# Designing a minibinder against CmtR

The target is CmtR, a cadmium- and lead-sensing transcriptional regulator from Arthrobacter, and the starting design is a 73-residue helical minibinder.

Target sequence: MLTNERYLDVMNRLGRAMADPTRSRLLMTLLDHPAYPADLARELELTRSNVSNHLACLRDCGIVIARSEGRQTRYQIADPHLAKVLTSLVEVSLAVNEGAPCLDAGCSLPGCQDAVVTA

Starting design: GRIERLKRRTRRLAPELQRKLAEKYERNGGKMSDEDATHMLLAAYNYYSAPYVDSEAELERHIRILERLIAAQ

Modelled complex:
């Protein structure tokens, strides 16, 4: 059983890791589907090294996991419970980035119909 | 200016929500529902993301959500 102080510490470490705008965009994409670093870099218009650095941070924090698939590595949210929590966070109208693409087809959050950040 | 005051208010409200949720956790015998865990993470996220937010409207939305959640506890 986690103590109150340890539980808060875990949540604050997760919140800090996710607060970076680039990591937030990566997480929103990974919430929708697993992805390769090259695809994330292309979709979000980021460099491969930038994406890899942020994914390593998210992996070291336990938010995502990497799975080897031959010569490529596929990333995904580490745990289904974490994915559920992240989905719920979006539903509470969390303002991660007003231009971020919607990851859930049934999402009713403002801005889910348009992905203005790709322009 | 006003945006700096909104950032400071966000960073005051976020720990307040966390304190109320922590008290609820203790009252419930060390259990936290998925909803409460989401709100705990929301508070942490808003606390650390506030410096990156450059929209007064967005900060005001964050504050309204935090205030609503605090009042609901």
């Amino acid at each position: 059983m986690l103590t109150n102080e340890r539980y808060l510490d875990v949540m604050n470490r997760l919140g800090r890791a996710m607060a970076d705008p680039t990591r937030s965009r990566l997480l929103m994409t990974l919430l929708d589907h697993p992805a390769y670093p090259a695809d994330l870099a292309r979709e979000l218009e980021l460099t491969r090294s930038n994406v890899s650095n942020h994914l390593a941070c998210l992996r070291d924090c336990g938010i995502v996991i990497a799975r080897s698939e031959g010569r490529q590595t596929r990333y995904q949210i580490a745990d289904p419970h974490l994915a559920k929590v992240l989905t719920s966070l979006v539903e509470v109208s969390l303002a991660v980035n007003e231009g971020a693409p919607c990851l859930d087809a049934g999402c009713s959050l403002p801005g889910c119909q348009d992905a203005v950040v790709t322009a | 200016g006003r945006i700096e005051r909104l950032k400071r208010r966000t960073r005051r409200l976020a720990p307040e929500l966390q304190r109320k949720l922590a008290e609820k956790y203790e009252r419930n015998g060390g259990k936290m529902s998925d909803e409460d865990a989401t709100h705990m993470l929301l508070a942490a996220y808003n606390y650390y993301s506030a410096p990156y937010v450059d929209s007064e409207a967005e900060l005001e939305r964050h504050i309204r959500i935090l205030e609503r959640l605090i009042a609901a506890q």

The binder's second helix supplies most of the interface. Its Met40, Leu41 and Leu42 cover a nonpolar patch that includes the target's Met11, Leu14, Met18 and Leu89, while its Tyr45, Tyr48 and Tyr52 line the stretch from target Asn12 to Ser24. The first helix lies near the target's N-terminus, and the third reaches target Ser93.

All structures and binding effects here are computed and would need experiments to confirm them.

## 1. What happens with Glu26→His and Tyr45→Phe?

Predicted binding is about the same, so the starting design remains the running best. In the first helix, His26 preserves the glutamate's hydrogen bond to target Asn4. In the second, Phe45 still rests on target Met18 and Ala19 but lacks the hydroxyl that bonded to Ser24. Binder Met40 also leaves target Tyr7. The ring may matter more than its hydroxyl, though the swaps could offset each other.

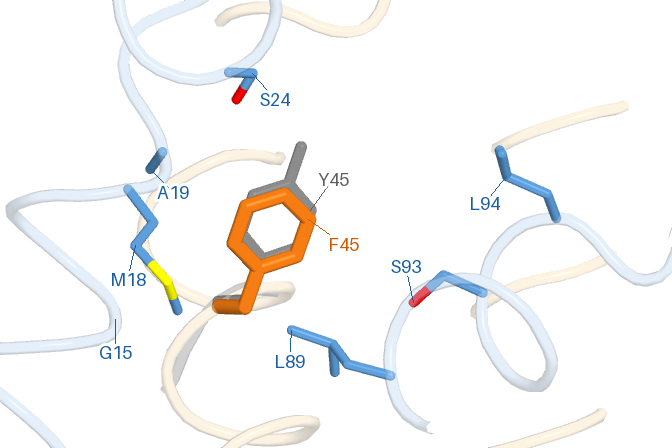
Tyr45→Phe near target Met18, Ala19 and Ser24, with the old side chain gray, the new one orange and target residues blue. Only one of the repeated predictions is pictured each time, with dashes for its possible hydrogen bonds; the text counts only contacts that most of the models share.

## 2. How do Ala37→Ile and His39→Tyr fare?

They bring a large predicted gain, and both are carried forward. Both sit in the second helix. Ala37 only grazes target Tyr7 and Met11, whereas Ile37 settles against Val85. Tyr39 makes less contact with target Val92 than histidine does. Elsewhere, binder Asp34 gains a hydrogen bond to target His81, and binder Arg61 meets target Val96. Better nonpolar packing at 37 is a plausible cause, but neither swap is tested alone.

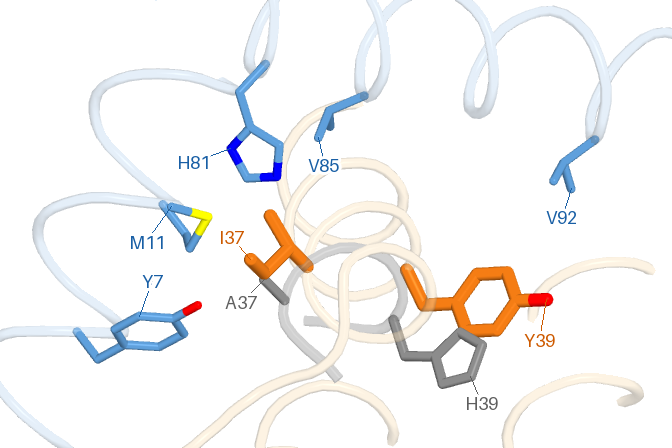
Ala37→Ile and His39→Tyr with target Tyr7, Met11, His81, Val85 and Val92.

## 3. What comes of Gln18→Phe and Arg61→Thr?

The result is a large predicted loss, and both swaps are dropped. In the running best, first-helix Gln18 lies against target Leu8 and hydrogen-bonds to Asn12, while third-helix Arg61 touches target Val96 and bonds to Asn97. The variant cannot be placed reliably on the target. Phenylalanine cannot replace the amide's bond and threonine has far less reach than arginine, so either could be responsible.

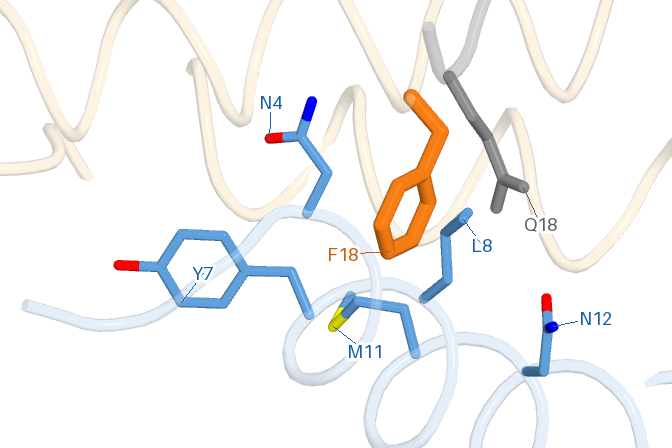
Gln18→Phe with target Asn4, Tyr7, Leu8, Met11 and Asn12.

## 4. What does Ala22→Ser do?

It leaves predicted binding essentially level and is not kept. This first-helix alanine only brushes target Asn4, and serine adds a hydrogen bond to it. Binder Tyr25 also comes against Asn4, while binder Arg61 loses target Val96. The new bond may do little more than replace bonds to water.

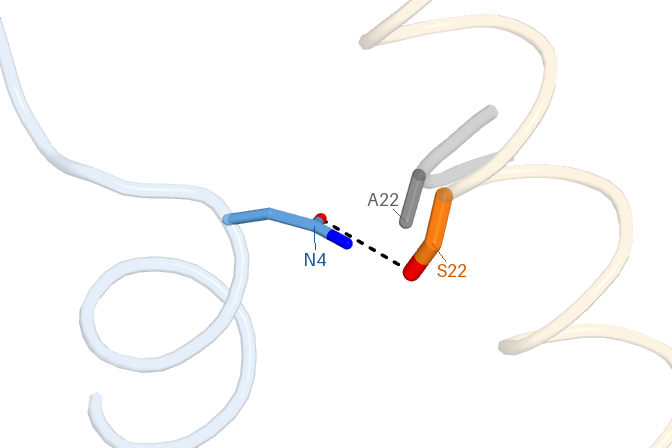
Ala22→Ser beside target Asn4.

## 5. What is the effect of Met32→Lys?

This swap gives a predicted gain and joins the running best. Position 32 lies in the loop between the first two helices, where both side chains lean on target Tyr7. Lysine can lay its carbon chain along a ring while keeping its charge in water, which may suit this spot. Binder Tyr25 gains contact with target Asn4, but it does so in variant 4 without benefit, so the contacts leave the gain unexplained.

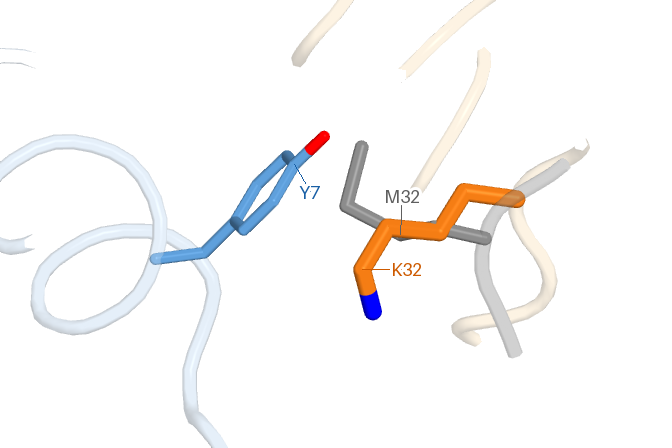
Met32→Lys beside target Tyr7.

## 6. How does Tyr48→His compare?

There is no appreciable predicted change, and Tyr48 stays. On the second helix, tyrosine covers target Asn12, Gly15 and Arg16, and the smaller histidine retains Gly15 and Arg16. Binder Ala22 also picks up target Leu8. Either flat ring seems adequate over the surface that the glycine leaves open.

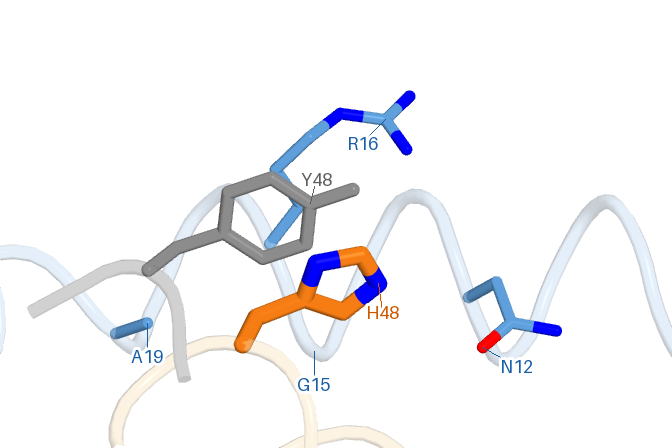
Tyr48→His with target Asn12, Gly15, Arg16 and Ala19.

## 7. What follows from Ile37→Leu?

A predicted loss follows, so the running best keeps Ile37. Isoleucine sits against target Val85, whereas leucine meets target Tyr7 instead. The two have the same size and similar hydrophobicity, which points to shape: branching close to the backbone may place isoleucine's bulk where Val85 can meet it.

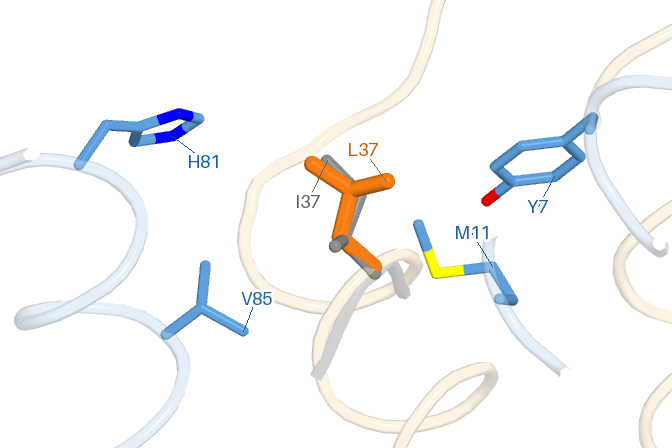
Ile37→Leu with target Tyr7, Met11, His81 and Val85.

## 8. Where does Lys32→Tyr lead?

It leads to a large predicted loss, and Lys32 stays. Tyrosine keeps the loop's contact with target Tyr7 and also touches and hydrogen-bonds to Asn4. Binder Tyr25 gains target Tyr7 and a bond to the Asn4 backbone, and binder Ile37 reaches target Met11. However, binder Glu26 loses its bond to Asn4, and binder Asp34 parts from target His81. The rigid ring appears to rearrange the interface at a cost the new contacts do not repay.

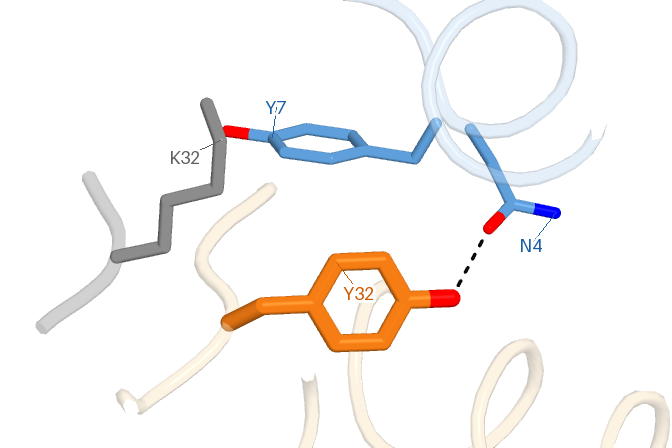
Lys32→Tyr with target Asn4 and Tyr7.

## 9. How does Ala44→Trp turn out?

The variant suffers a large predicted loss and is set aside. Ala44, in the middle of the second helix, makes only light contact with target Met11, Asn12 and Gly15. With tryptophan, no dependable bound arrangement emerges. The helices probably approach too closely here to admit a bulky ring, so light contact need not mean spare room.

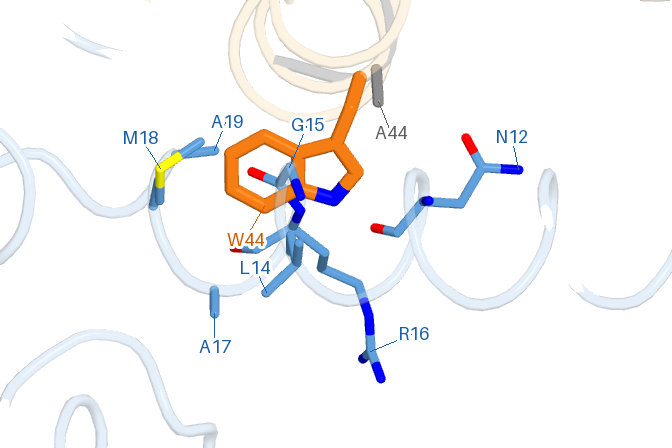
Ala44→Trp, with the variant overlaid on the earlier design's pose, near target Asn12, Gly15 and Met18.

## 10. What do Gln18→Asp and Tyr25→Leu do together?

Together they cause a large predicted loss, and neither is kept. Beforehand, Gln18 meets target Leu8 and Asn12, while Tyr25, also in the first helix, touches target Asn4 and hydrogen-bonds to the Leu2 backbone. Afterward, the binder's position is uncertain. Aspartate is shorter than glutamine and charged, and leucine has no hydroxyl to offer. Gln18 is replaced in variant 3 too, which suggests it matters without isolating its role.

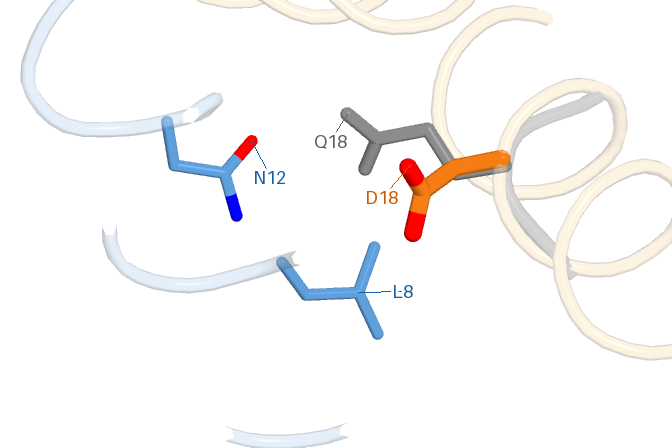
Gln18→Asp, with the variant overlaid on the earlier design's pose, near target Leu8 and Asn12.

## 11. What about Asp34→Gln and Arg68→Lys?

This pair shows a large predicted loss and is discarded. Asp34, early in the second helix, touches and hydrogen-bonds to target His81, but Gln34 only skims His81 and Val85. In the third helix, Arg68's faint contact with target Val96 disappears with lysine. Binder Tyr48 gains a bond to target Arg16. Removing an acid near target His81 and Lys84 is the likelier cause, though the swaps are not separated.

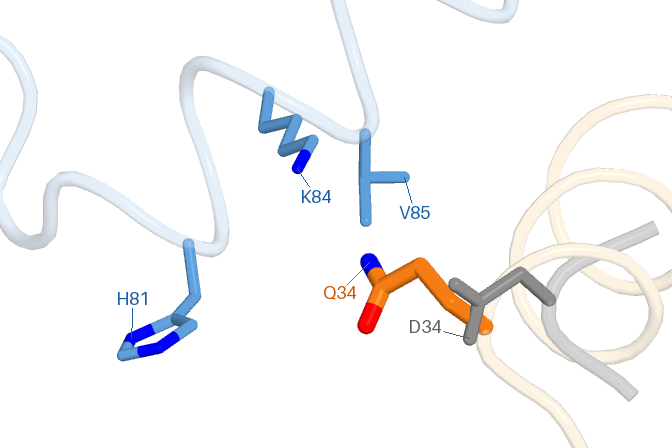
Asp34→Gln with target His81, Lys84 and Val85.

## 12. What results from Ala22→Leu?

The outcome is a predicted gain, and Leu22 enters the running best. At this stage, Ala22 hydrogen-bonds to target Asn4 through its backbone, whereas leucine lays its side chain against Asn4 and Tyr7. Since serine makes no real difference here, the position seems to reward nonpolar bulk more than a small polar group.

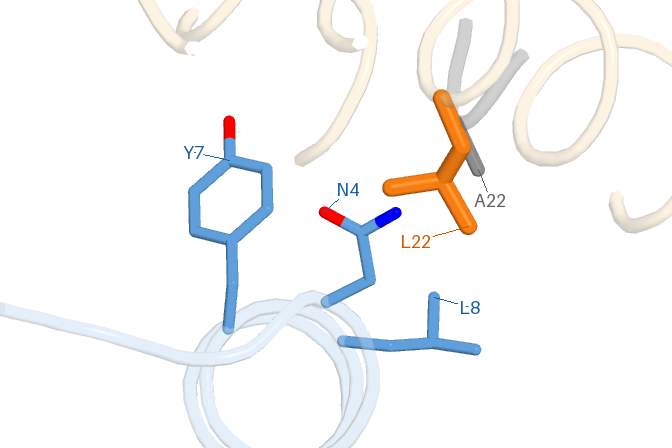
Ala22→Leu with target Asn4, Tyr7 and Leu8.

## 13. How does Glu26→Asp perform?

Predicted binding holds steady, and Glu26 is retained. The shorter acid still hydrogen-bonds to target Asn4. Histidine does so too in variant 1, suggesting that several polar side chains can serve here.

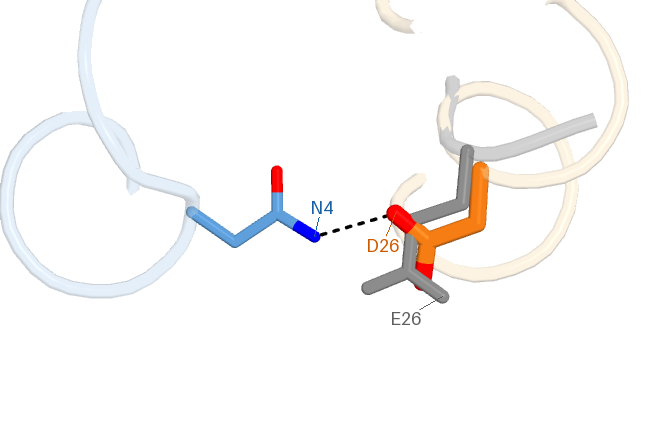
Glu26→Asp beside target Asn4.

## 14. What happens with Thr10→Val?

Neither a predicted gain nor a loss appears, so Thr10 stays. Neither side chain makes lasting contact with the target from this first-helix position, which probably explains the indifference. Binder Leu22 slips off target Tyr7 without evident cost, so that contact alone may not account for leucine's benefit.

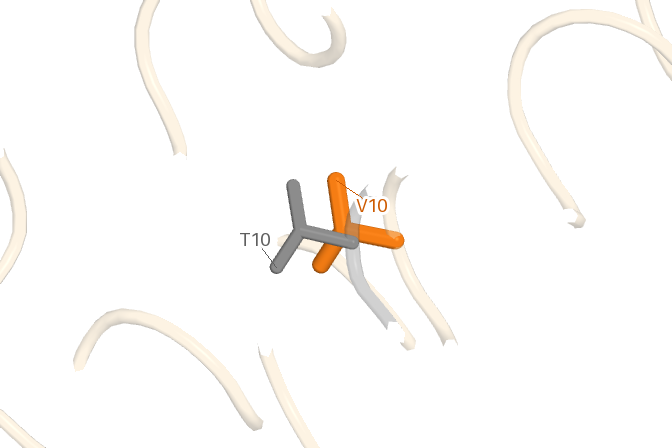
Thr10→Val, with no target residue near enough to be drawn.

## 15. What comes of Arg61→Lys?

The prediction is much the same, leaving the running best unchanged. Arg61 rests against target Asn97 and hydrogen-bonds to it, while lysine only just reaches it. That bond looks dispensable, at least when a long, positive side chain remains.

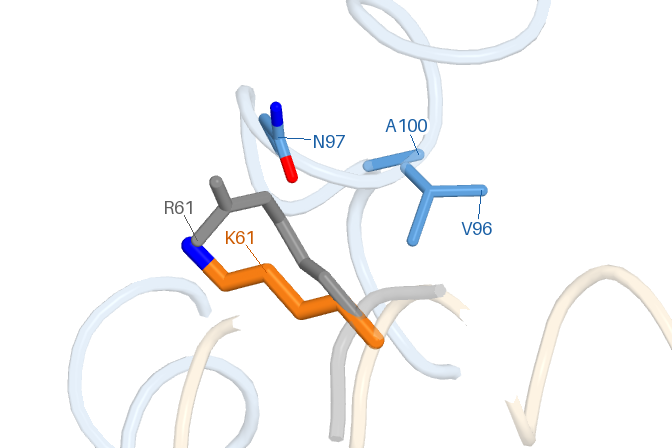
Arg61→Lys with target Val96, Asn97 and Ala100.

## 16. How does Ile65→Leu fare?

It makes little predicted difference and is not adopted. On the third helix, isoleucine contacts target Ser93 and Val96, and leucine shifts to Val92 and Val96. Unlike position 37, this site seems to accept either shape, perhaps because leucine finds comparable nonpolar surface.

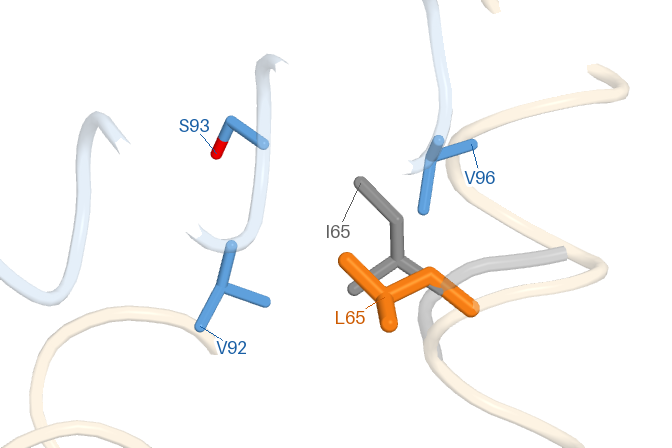
Ile65→Leu with target Val92, Ser93 and Val96.

## What does this target want from a binder?

The overall best design carries Ala22→Leu, Met32→Lys, Ala37→Ile and His39→Tyr. It shows a large predicted gain over the start, and its interface is modelled with confidence.

Final design: GRIERLKRRTRRLAPELQRKLLEKYERNGGKKSDEDITYMLLAAYNYYSAPYVDSEAELERHIRILERLIAAQ

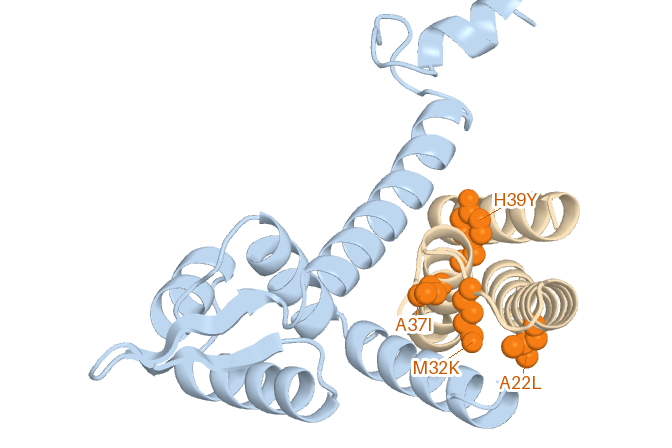
The final complex, with the target pale blue, the binder pale orange and side chains that differ from the start as orange spheres.

The predictions favor a largely nonpolar second helix, with isoleucine at 37 against target Val85. Binder Thr38, Met40, Leu41 and Leu42, never varied, cover target Tyr7, Met11, Leu14, Met18, Ser88 and Leu89. Rings at binder positions 45, 48 and 52 extend the interface along target Asn12 to Ser24.

Around target Asn4 and Tyr7, the predictions favor leucine at binder position 22, lysine at 32 and a hydrogen-bonding side chain at 26. Binder Gln18, Tyr25 and Asp34 look worth preserving, although each is replaced only in paired swaps. In the final model, Gln18 bonds to target Asn12 and Asp34 forms a salt bridge with target Lys84. Binder positions 61 and 65 tolerate conservative swaps.

The choices to avoid, by these predictions, are tryptophan in place of the small Ala44, tyrosine at 32, leucine at 37, and new contacts that come at the expense of the existing polar ones near target Asn4 and His81.